The target, a stress-response A/B barrel domain-containing protein from Eurotiales (possibly one domain of it): MAITHVVIFSFKPDISDTDREHALNSLREIKDKALHPTTGKPLAKSLTGGKNNSPKNFNQKGYQYAFTWEFDSAEDCDYYTFKDPYHSLITPVVLNAVKNVIVVDYTPGEW

The starting design, a 94-residue minibinder: SEEEKEKRVIELANKQIAIAKEELAVAKKAAELGLETEEDKKLMKAYSKELYKLFREQWKIGTQFKPSPEVQEEMIALNKELSDIWLKIIEYNN

Predicted structure:
């Protein structure tokens, strides 16, 4: 079953531009670096992301960025989350930079 | 050498865990008291600064080579421990 993996976050208010860009670059590189161990192909079918431009009254918590992964299976998503070395390497870097984070996983069409 | 890089990335992960535990203790105390002092703010900032330095070095080294399967599994476990600590820090700070 396909999995949509959504990560929404805000950076610490006093983060340097250098550290912010390092975190964003690390996230943007995940598709090409988090690879299936046997095929060598990306674990994520797609990865998109961007800056939050919703009206402020819909975003009272001040979340700044969203990234969305699409996985072909829960097995691929689980490997990405728990076993992938690149994801494991960059996750503490990103979490150290963020003030708040939300993670949501869902199967498209399951309610 | 690759053996030196393997030793260094493990060393850096353990240093990060030690510092993150100190930051967690400060964050937990501040949250429980409902009060964050200026000294606490300075201490938390200093911990975060040191962690950024260690993260940058570890990332730089960790992307330059492919560690042995055994070291790779150890690094995954250490980085999970670190991430779990950081998630608790985020929870206490909010």
């Amino acid at each position: 079953m396909a999995i949509t993996h959504v990560v929404i976050f805000s950076f610490k208010p006093d983060i340097s531009d250098t550290d912010r860009e390092h975190a964003l670059n690390s996230l943007r590189e995940i598709k090409d670096k988090a690879l299936h161990p046997t095929t060598g192909k990306p674990l994520a079918k797609s990865l998109t992301g961007g800056k939050n431009n919703s009206p402020k009254n819909f975003n009272q918590k001040g979340y700044q960025y969203a990234f969305t992964w699409e996985f072909d299976s829960a097995e691929d998503c689980d490997y990405y989350t728990f076993k992938d070395p690149y994801h494991s390497l960059i996750t503490p870097v990103v979490l150290n930079a963020v003030k708040n984070v939300i993670v949501v996983d869902y199967t498209p069409g399951e309610w | 050498s690759e053996e030196e890089k393997e030793k260094r990335v493990i060393e850096l992960a353990n240093k990060q865990i030690a510092i993150a535990k100190e930051e967690l203790a400060v964050a937990k105390k501040a949250a429980e008291l409902g009060l964050e002092t200026e000294e606490d703010k300075k201490l938390m900032k200093a911990y975060s600064k040191e962690l950024y330095k260690l993260f940058r070095e570890q990332w730089k080294i960790g992307t330059q080579f492919k560690p042995s399967p055994e070291v790779q599994e150890e690094m995954i476990a250490l980085n999970k421990e670190l991430s779990d600590i950081w998630l608790k820090i985020i929870e206490y700070n909010n």

The site is mostly helical, and the binder meets it with helices 2 and 3. On helix 2, Y52 lies against target D19, N96 and A97, and F55 against target P92, V93 and N96. Binder R56 forms a salt bridge with target D19, and binder W59 covers target H22 and L89. From helix 3, Q72, I76, N79, L82, W86 and L87 follow the target surface from P85 to N96. The binder's last residue, N94, hydrogen bonds to N100 on a target strand.

All structures and binding effects described here are predicted, and none is measured. Each mutant is made from and compared with the template, the best design up to that point.

With N94->L, the ranking is essentially unchanged. The binder's terminal residue gives up its hydrogen bond to target N100, and the leucine only grazes that side chain. Binder I90 picks up a contact with target V98, which may offset the loss. The starting design remains the template.

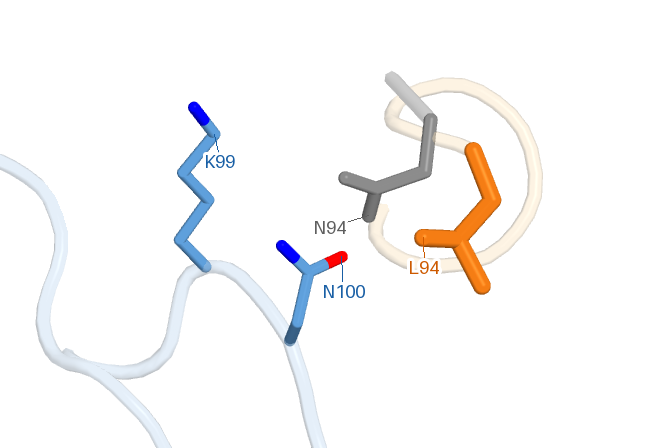
N94->L beside target K99 and N100, with the old side chain in gray, the new one in orange and target residues in blue. Here and below, any dashes link polar atoms that lie close in one sampled model; the discussion ignores those that don't recur across predictions.

The mutant W59->Y ranks better. On helix 2, the tryptophan rests on target H22 and L89. Tyrosine keeps both, adds packing with target Y86 and I90, and hydrogen bonds to target E29 and Y86. A smaller ring tipped with a hydroxyl seems to suit this mix of nonpolar surface and polar groups. Y59 is carried forward.

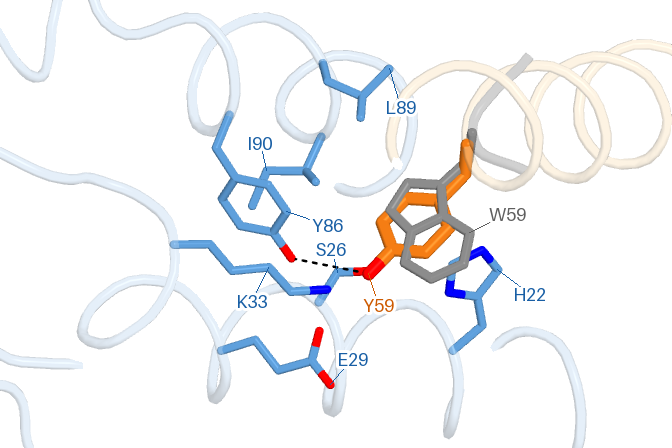
W59->Y among target H22, S26, E29, K33, Y86, L89 and I90.

Y52->N + I76->L is predicted to be severely damaging. In the template, Y52 on helix 2 contacts target D19, H22 and V93 and hydrogen bonds to the D19 backbone, while I76 on helix 3 touches target K83. The mutant cannot be placed reliably on the target, so there are no new contacts to read, and neither mutation can be blamed alone. Both are dropped.

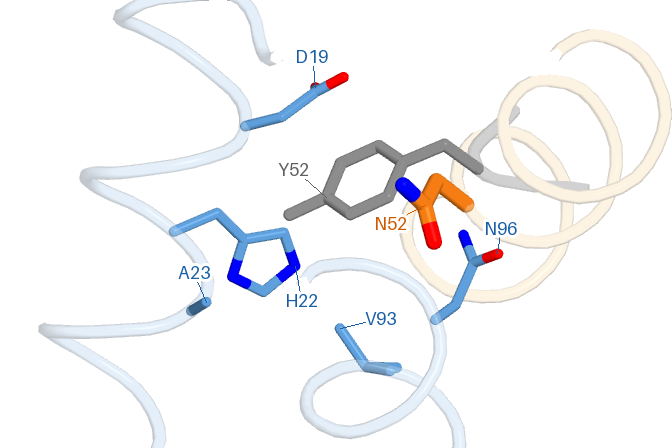
Y52->N overlaid on the template's pose, with target D19, H22, A23, V93 and N96.

After N79->T, the modelled interaction gets much weaker. The asparagine on helix 3 hydrogen bonds to the backbone and side chain of target S88 and sits against target S88 and P92. Threonine does all the same things, so the contacts do not explain the result. The template keeps N79.

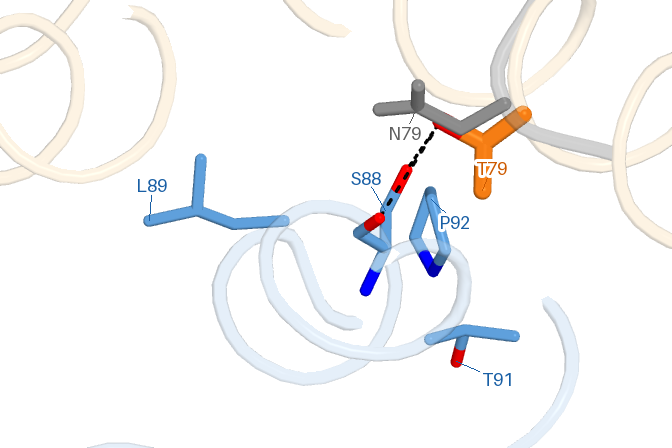
N79->T facing target S88, L89, T91 and P92.

S48->D makes the modelled interaction much stronger. The serine on helix 2 has a hydrogen bond to K12, in a target loop. Aspartate turns this into a salt bridge and adds a hydrogen bond to target N96. Pairing a negative charge with the lysine is the likely source of the gain. D48 joins Y59 in the template.

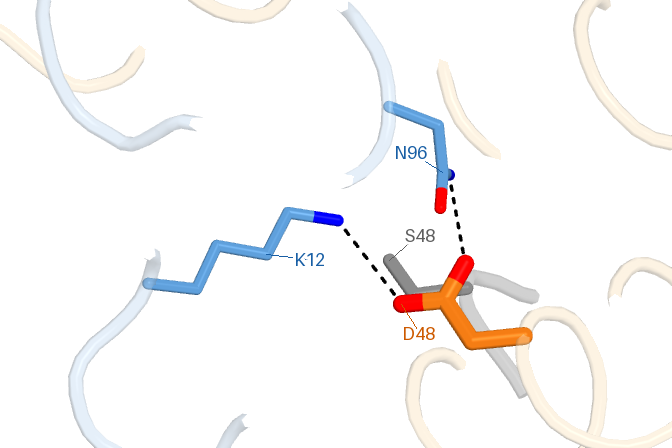
S48->D with target K12 and N96.

The double mutant Q58->Y + S83->Y ranks far worse and is set aside. On helix 2, either side chain at 58 lies against target L89. On helix 3, the serine only skims target T91, P92 and L95, whereas tyrosine presses against T91 and L95. The rings may be too bulky here, though their separate effects are unknown.

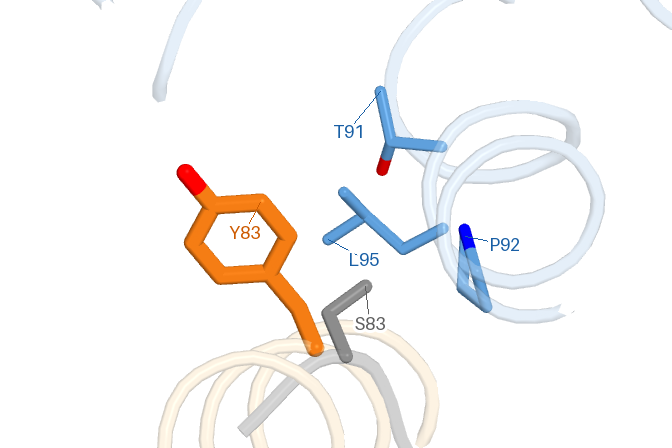
S83->Y next to target T91, P92 and L95.

With F55->A, the modelled interface deteriorates. The template's phenylalanine contacts target V93 and N96, while alanine contacts target P92 and V93. Binder Y52 and Y59 gain some packing, but hydrogen bonds disappear between binder D48 and target N96, and between binder Y59 and target K33 and Y86. The ring may help seat helix 2 so that those bonds can form. F55 stays.

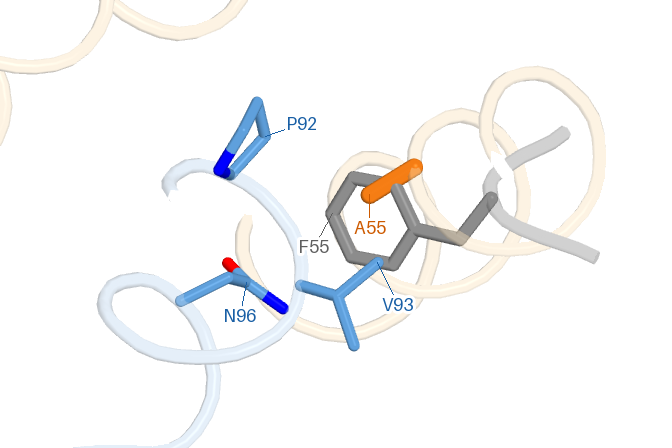
F55->A against target P92, V93 and N96.

N94->D ranks far worse. In the current template, the terminal asparagine hydrogen bonds to target K99 and N100, including the K99 backbone. Aspartate holds no lasting contact, and the binder adopts a different pose. Losing the amide's hydrogen bond donor may not be the whole cause, since leucine is tolerated on the starting design, so the added charge could matter too. N94 is retained.

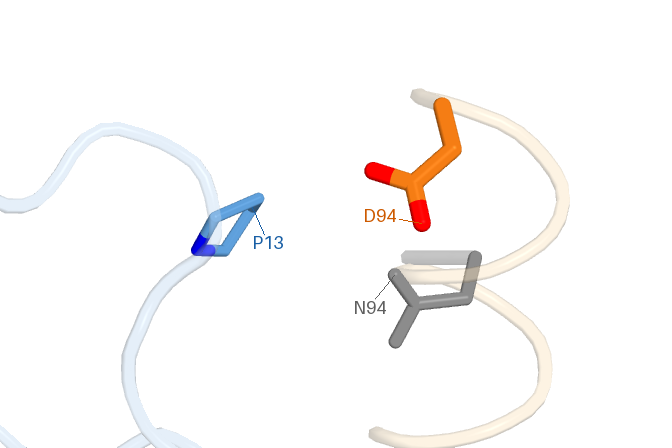
N94->D with the template binder overlaid on the mutant's pose, showing target P13.

For F55->S + T63->W, the predicted damage is large. On helix 2, F55 rests on target V93 and N96, and T63 just reaches target K33, Y86 and L89. The mutant has no dependable placement. Removing one ring could cost packing and adding another could crowd the surface used by binder Y59, but the pair cannot separate these possibilities. Neither is kept.

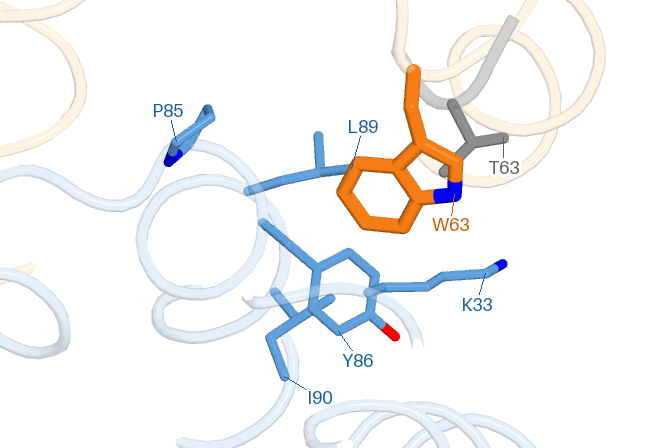
T63->W overlaid on the template's pose, with target K33, P85, Y86, L89 and I90.

Y59->S leaves the modelled interaction far weaker. Tyrosine packs with target H22, Y86 and I90 and hydrogen bonds to target E29, K33 and Y86. With serine, no trustworthy complex emerges. Both residues have a hydroxyl, but serine presumably lacks the reach to deliver it and the surface to pack along the way. Y59 remains.

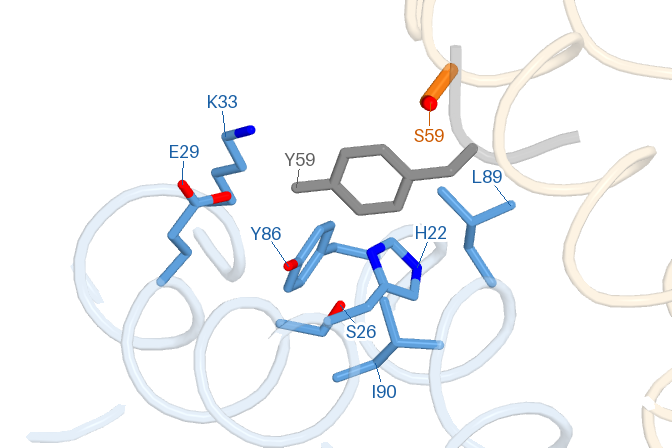
Y59->S overlaid on the template's pose, with target H22, S26, E29, K33, Y86, L89 and I90.

The mutant F55->I ranks worse. Isoleucine retains the ring's contacts with target V93 and N96 and adds target P92, and binder L51 and Y59 also gain packing. However, binder D48 loses its hydrogen bond to target N96, and binder Y59 loses those to target E29 and K33. As with alanine, replacing the flat ring appears to unsettle polar contacts along helix 2. The template is unchanged.

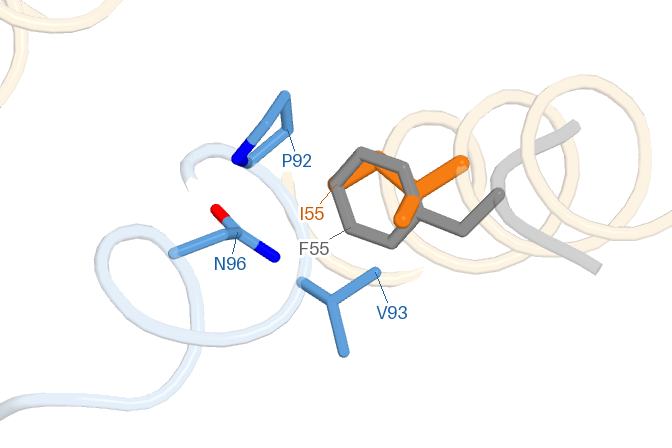
F55->I with target P92, V93 and N96.

Under R56->S + N79->R, the modelled interface deteriorates sharply. Binder R56 only brushes target T18 and D19 in this template, and serine has no consistent partner. Arginine at 79 lies across target S88, L89 and P92 but lacks the asparagine's hydrogen bonds to S88. Binder Y59 gains target L89 while losing its hold on target K33 and Y86. The lost bonds plausibly contribute, although neither mutation is tested alone. Both are discarded.

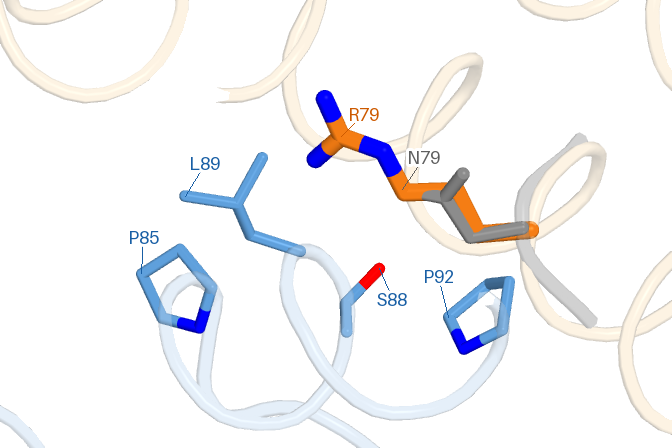
N79->R near target P85, S88, L89 and P92.

D48->Y is predicted to be highly damaging. The aspartate supplies the salt bridge to target K12 and a hydrogen bond to target N96, and the tyrosine mutant's position on the target is uncertain. A large neutral ring cannot replace the charge pair and may fit poorly beside the target loop. D48 stays in place.

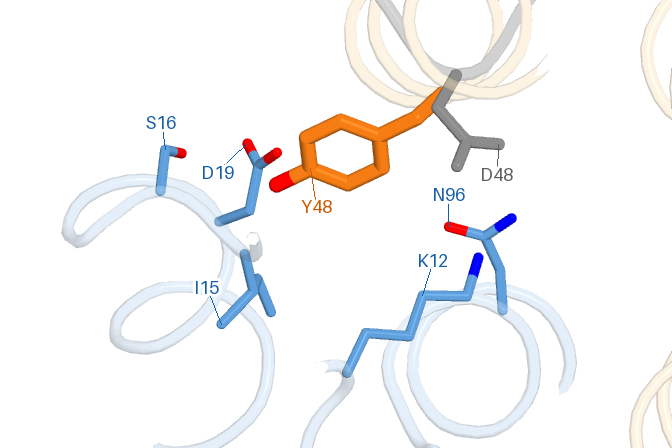
D48->Y overlaid on the template's pose, with target K12, I15, S16, D19 and N96.

With L82->W, the design ranks far worse. The leucine on helix 3 makes a nonpolar contact with target P92, while the mutant yields no reliable arrangement of the two chains. Tryptophan is also hydrophobic, so its size or shape is the more likely problem. The template keeps L82.

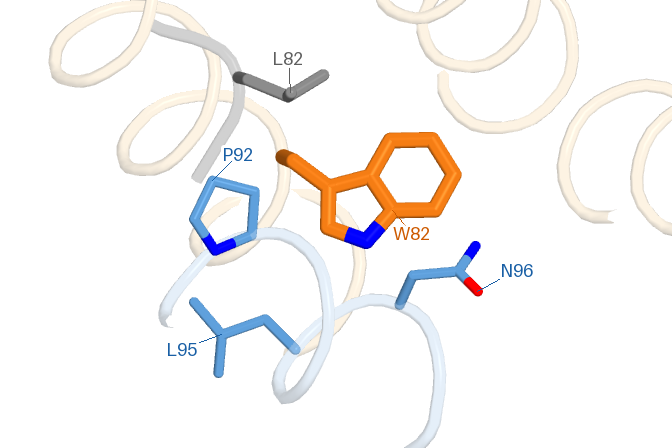
L82->W overlaid on the template's pose, with target P92, L95 and N96.

Y52->N + W86->L improves the modelled interface. In this template, Y52 simply leans on target D19. Asparagine keeps that contact and hydrogen bonds to target D19 and N96, polar partners suited to an amide. On helix 3, leucine covers target P92, L95 and N96 as tryptophan does, with less bulk. Binder L51, F55 and I90 gain contacts with target N96, P92 and L95 respectively, while binder D48 loses its bond to N96.

The smaller side chains may let the helices settle more closely, but the credit belongs to the pair. Y52->N also appears in the much worse mutant with I76->L, on an earlier template, so it is no guarantee of a gain. N52 and L86 both enter the template.

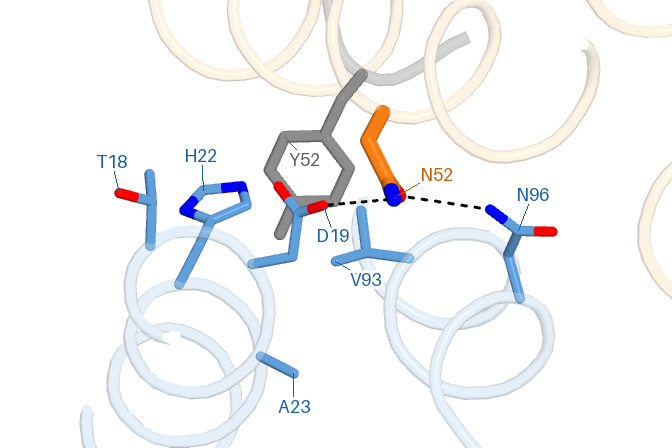
Y52->N among target T18, D19, H22, A23, V93 and N96.

Q58->M is predicted to be tolerated, ranking about level with the template. Glutamine and methionine both extend from helix 2 onto target L89. Their similar length and flexibility may be all this contact needs, as the more hydrophobic side chain brings no evident benefit. Q58 is retained.

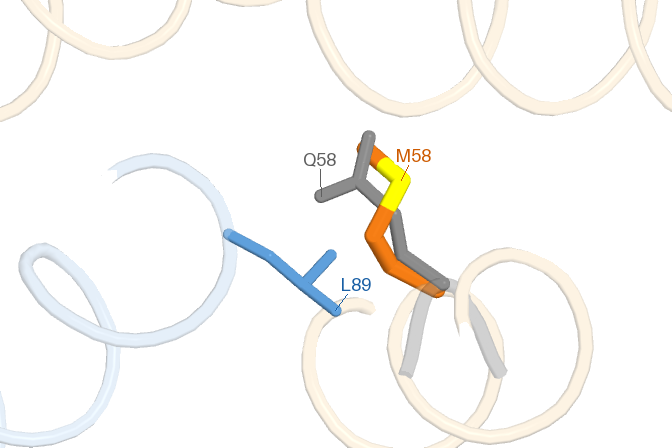
Q58->M alongside target L89.

With F55->A + S83->V, the modelled interaction gets much weaker. Phenylalanine spans target P92, V93 and N96, whereas alanine reaches only V93. Valine at 83 packs against target T91 and L95, which serine hardly meets. Binder Y59 and N94 gain some packing, but Y59 loses its hydrogen bonds to target K33 and Y86, and binder N79 loses contact with target P92. F55->A alone ranks worse on an earlier template and probably contributes here, while the valine's share is unknown. Neither is carried forward.

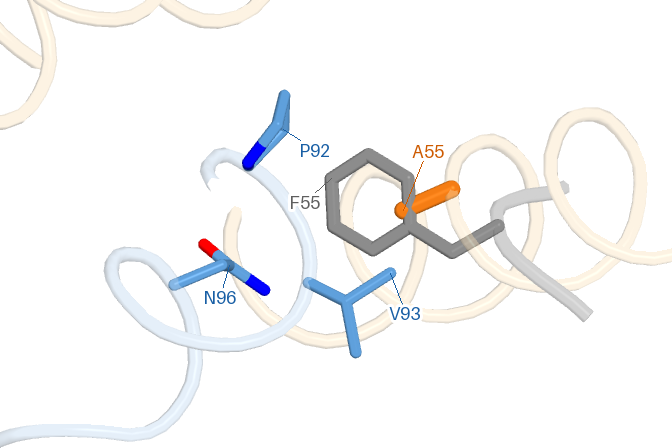
F55->A facing target P92, V93 and N96.

The best design overall carries S48->D + Y52->N + W59->Y + W86->L, ranks far better than the start and has a confidently predicted interface.

Its sequence: SEEEKEKRVIELANKQIAIAKEELAVAKKAAELGLETEEDKKLMKAYDKELNKLFREQYKIGTQFKPSPEVQEEMIALNKELSDILLKIIEYNN

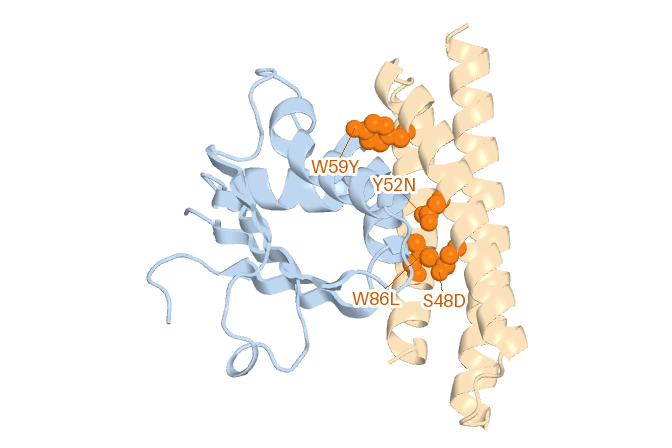
The whole final complex, with the target in pale blue, the binder in pale orange and side chains that differ from the start as orange spheres.

Against this target, the predictions favor nonpolar packing around target P92, V93 and L95, bordered by well-matched polar contacts. On binder helix 2, they favor a short acidic side chain at 48 to pair with target K12, and phenylalanine at 55 over target P92, V93 and N96. At 59 they favor tyrosine, whose ring meets target H22, Y86 and I90 and which hydrogen bonds to target K33 and Y86. Asparagine at 52 links target D19 and N96 and is favored in combination with leucine at 86. Binder R56 adds a salt bridge to target D19 in the final model, and position 58 accepts glutamine or methionine.

On helix 3, the predictions favor asparagine at 79, bonded to target S88, and medium-sized aliphatic side chains over target P92 and L95, supplied by binder L82, L86, L87 and I90. A neutral asparagine at the binder's end bonds to target K99 and N100.

The changes predicted to be worth avoiding are alanine or isoleucine at 55, serine at 59, threonine at 79, aspartate at 94, and large aromatics at 48 or 82. Mutants with bulkier residues at 63, 79 or 83 also rank poorly, though those changes appear only in pairs. Extra packing alone is a poor guide, since several mutants gain it, lose hydrogen bonds from binder Y59 and rank worse.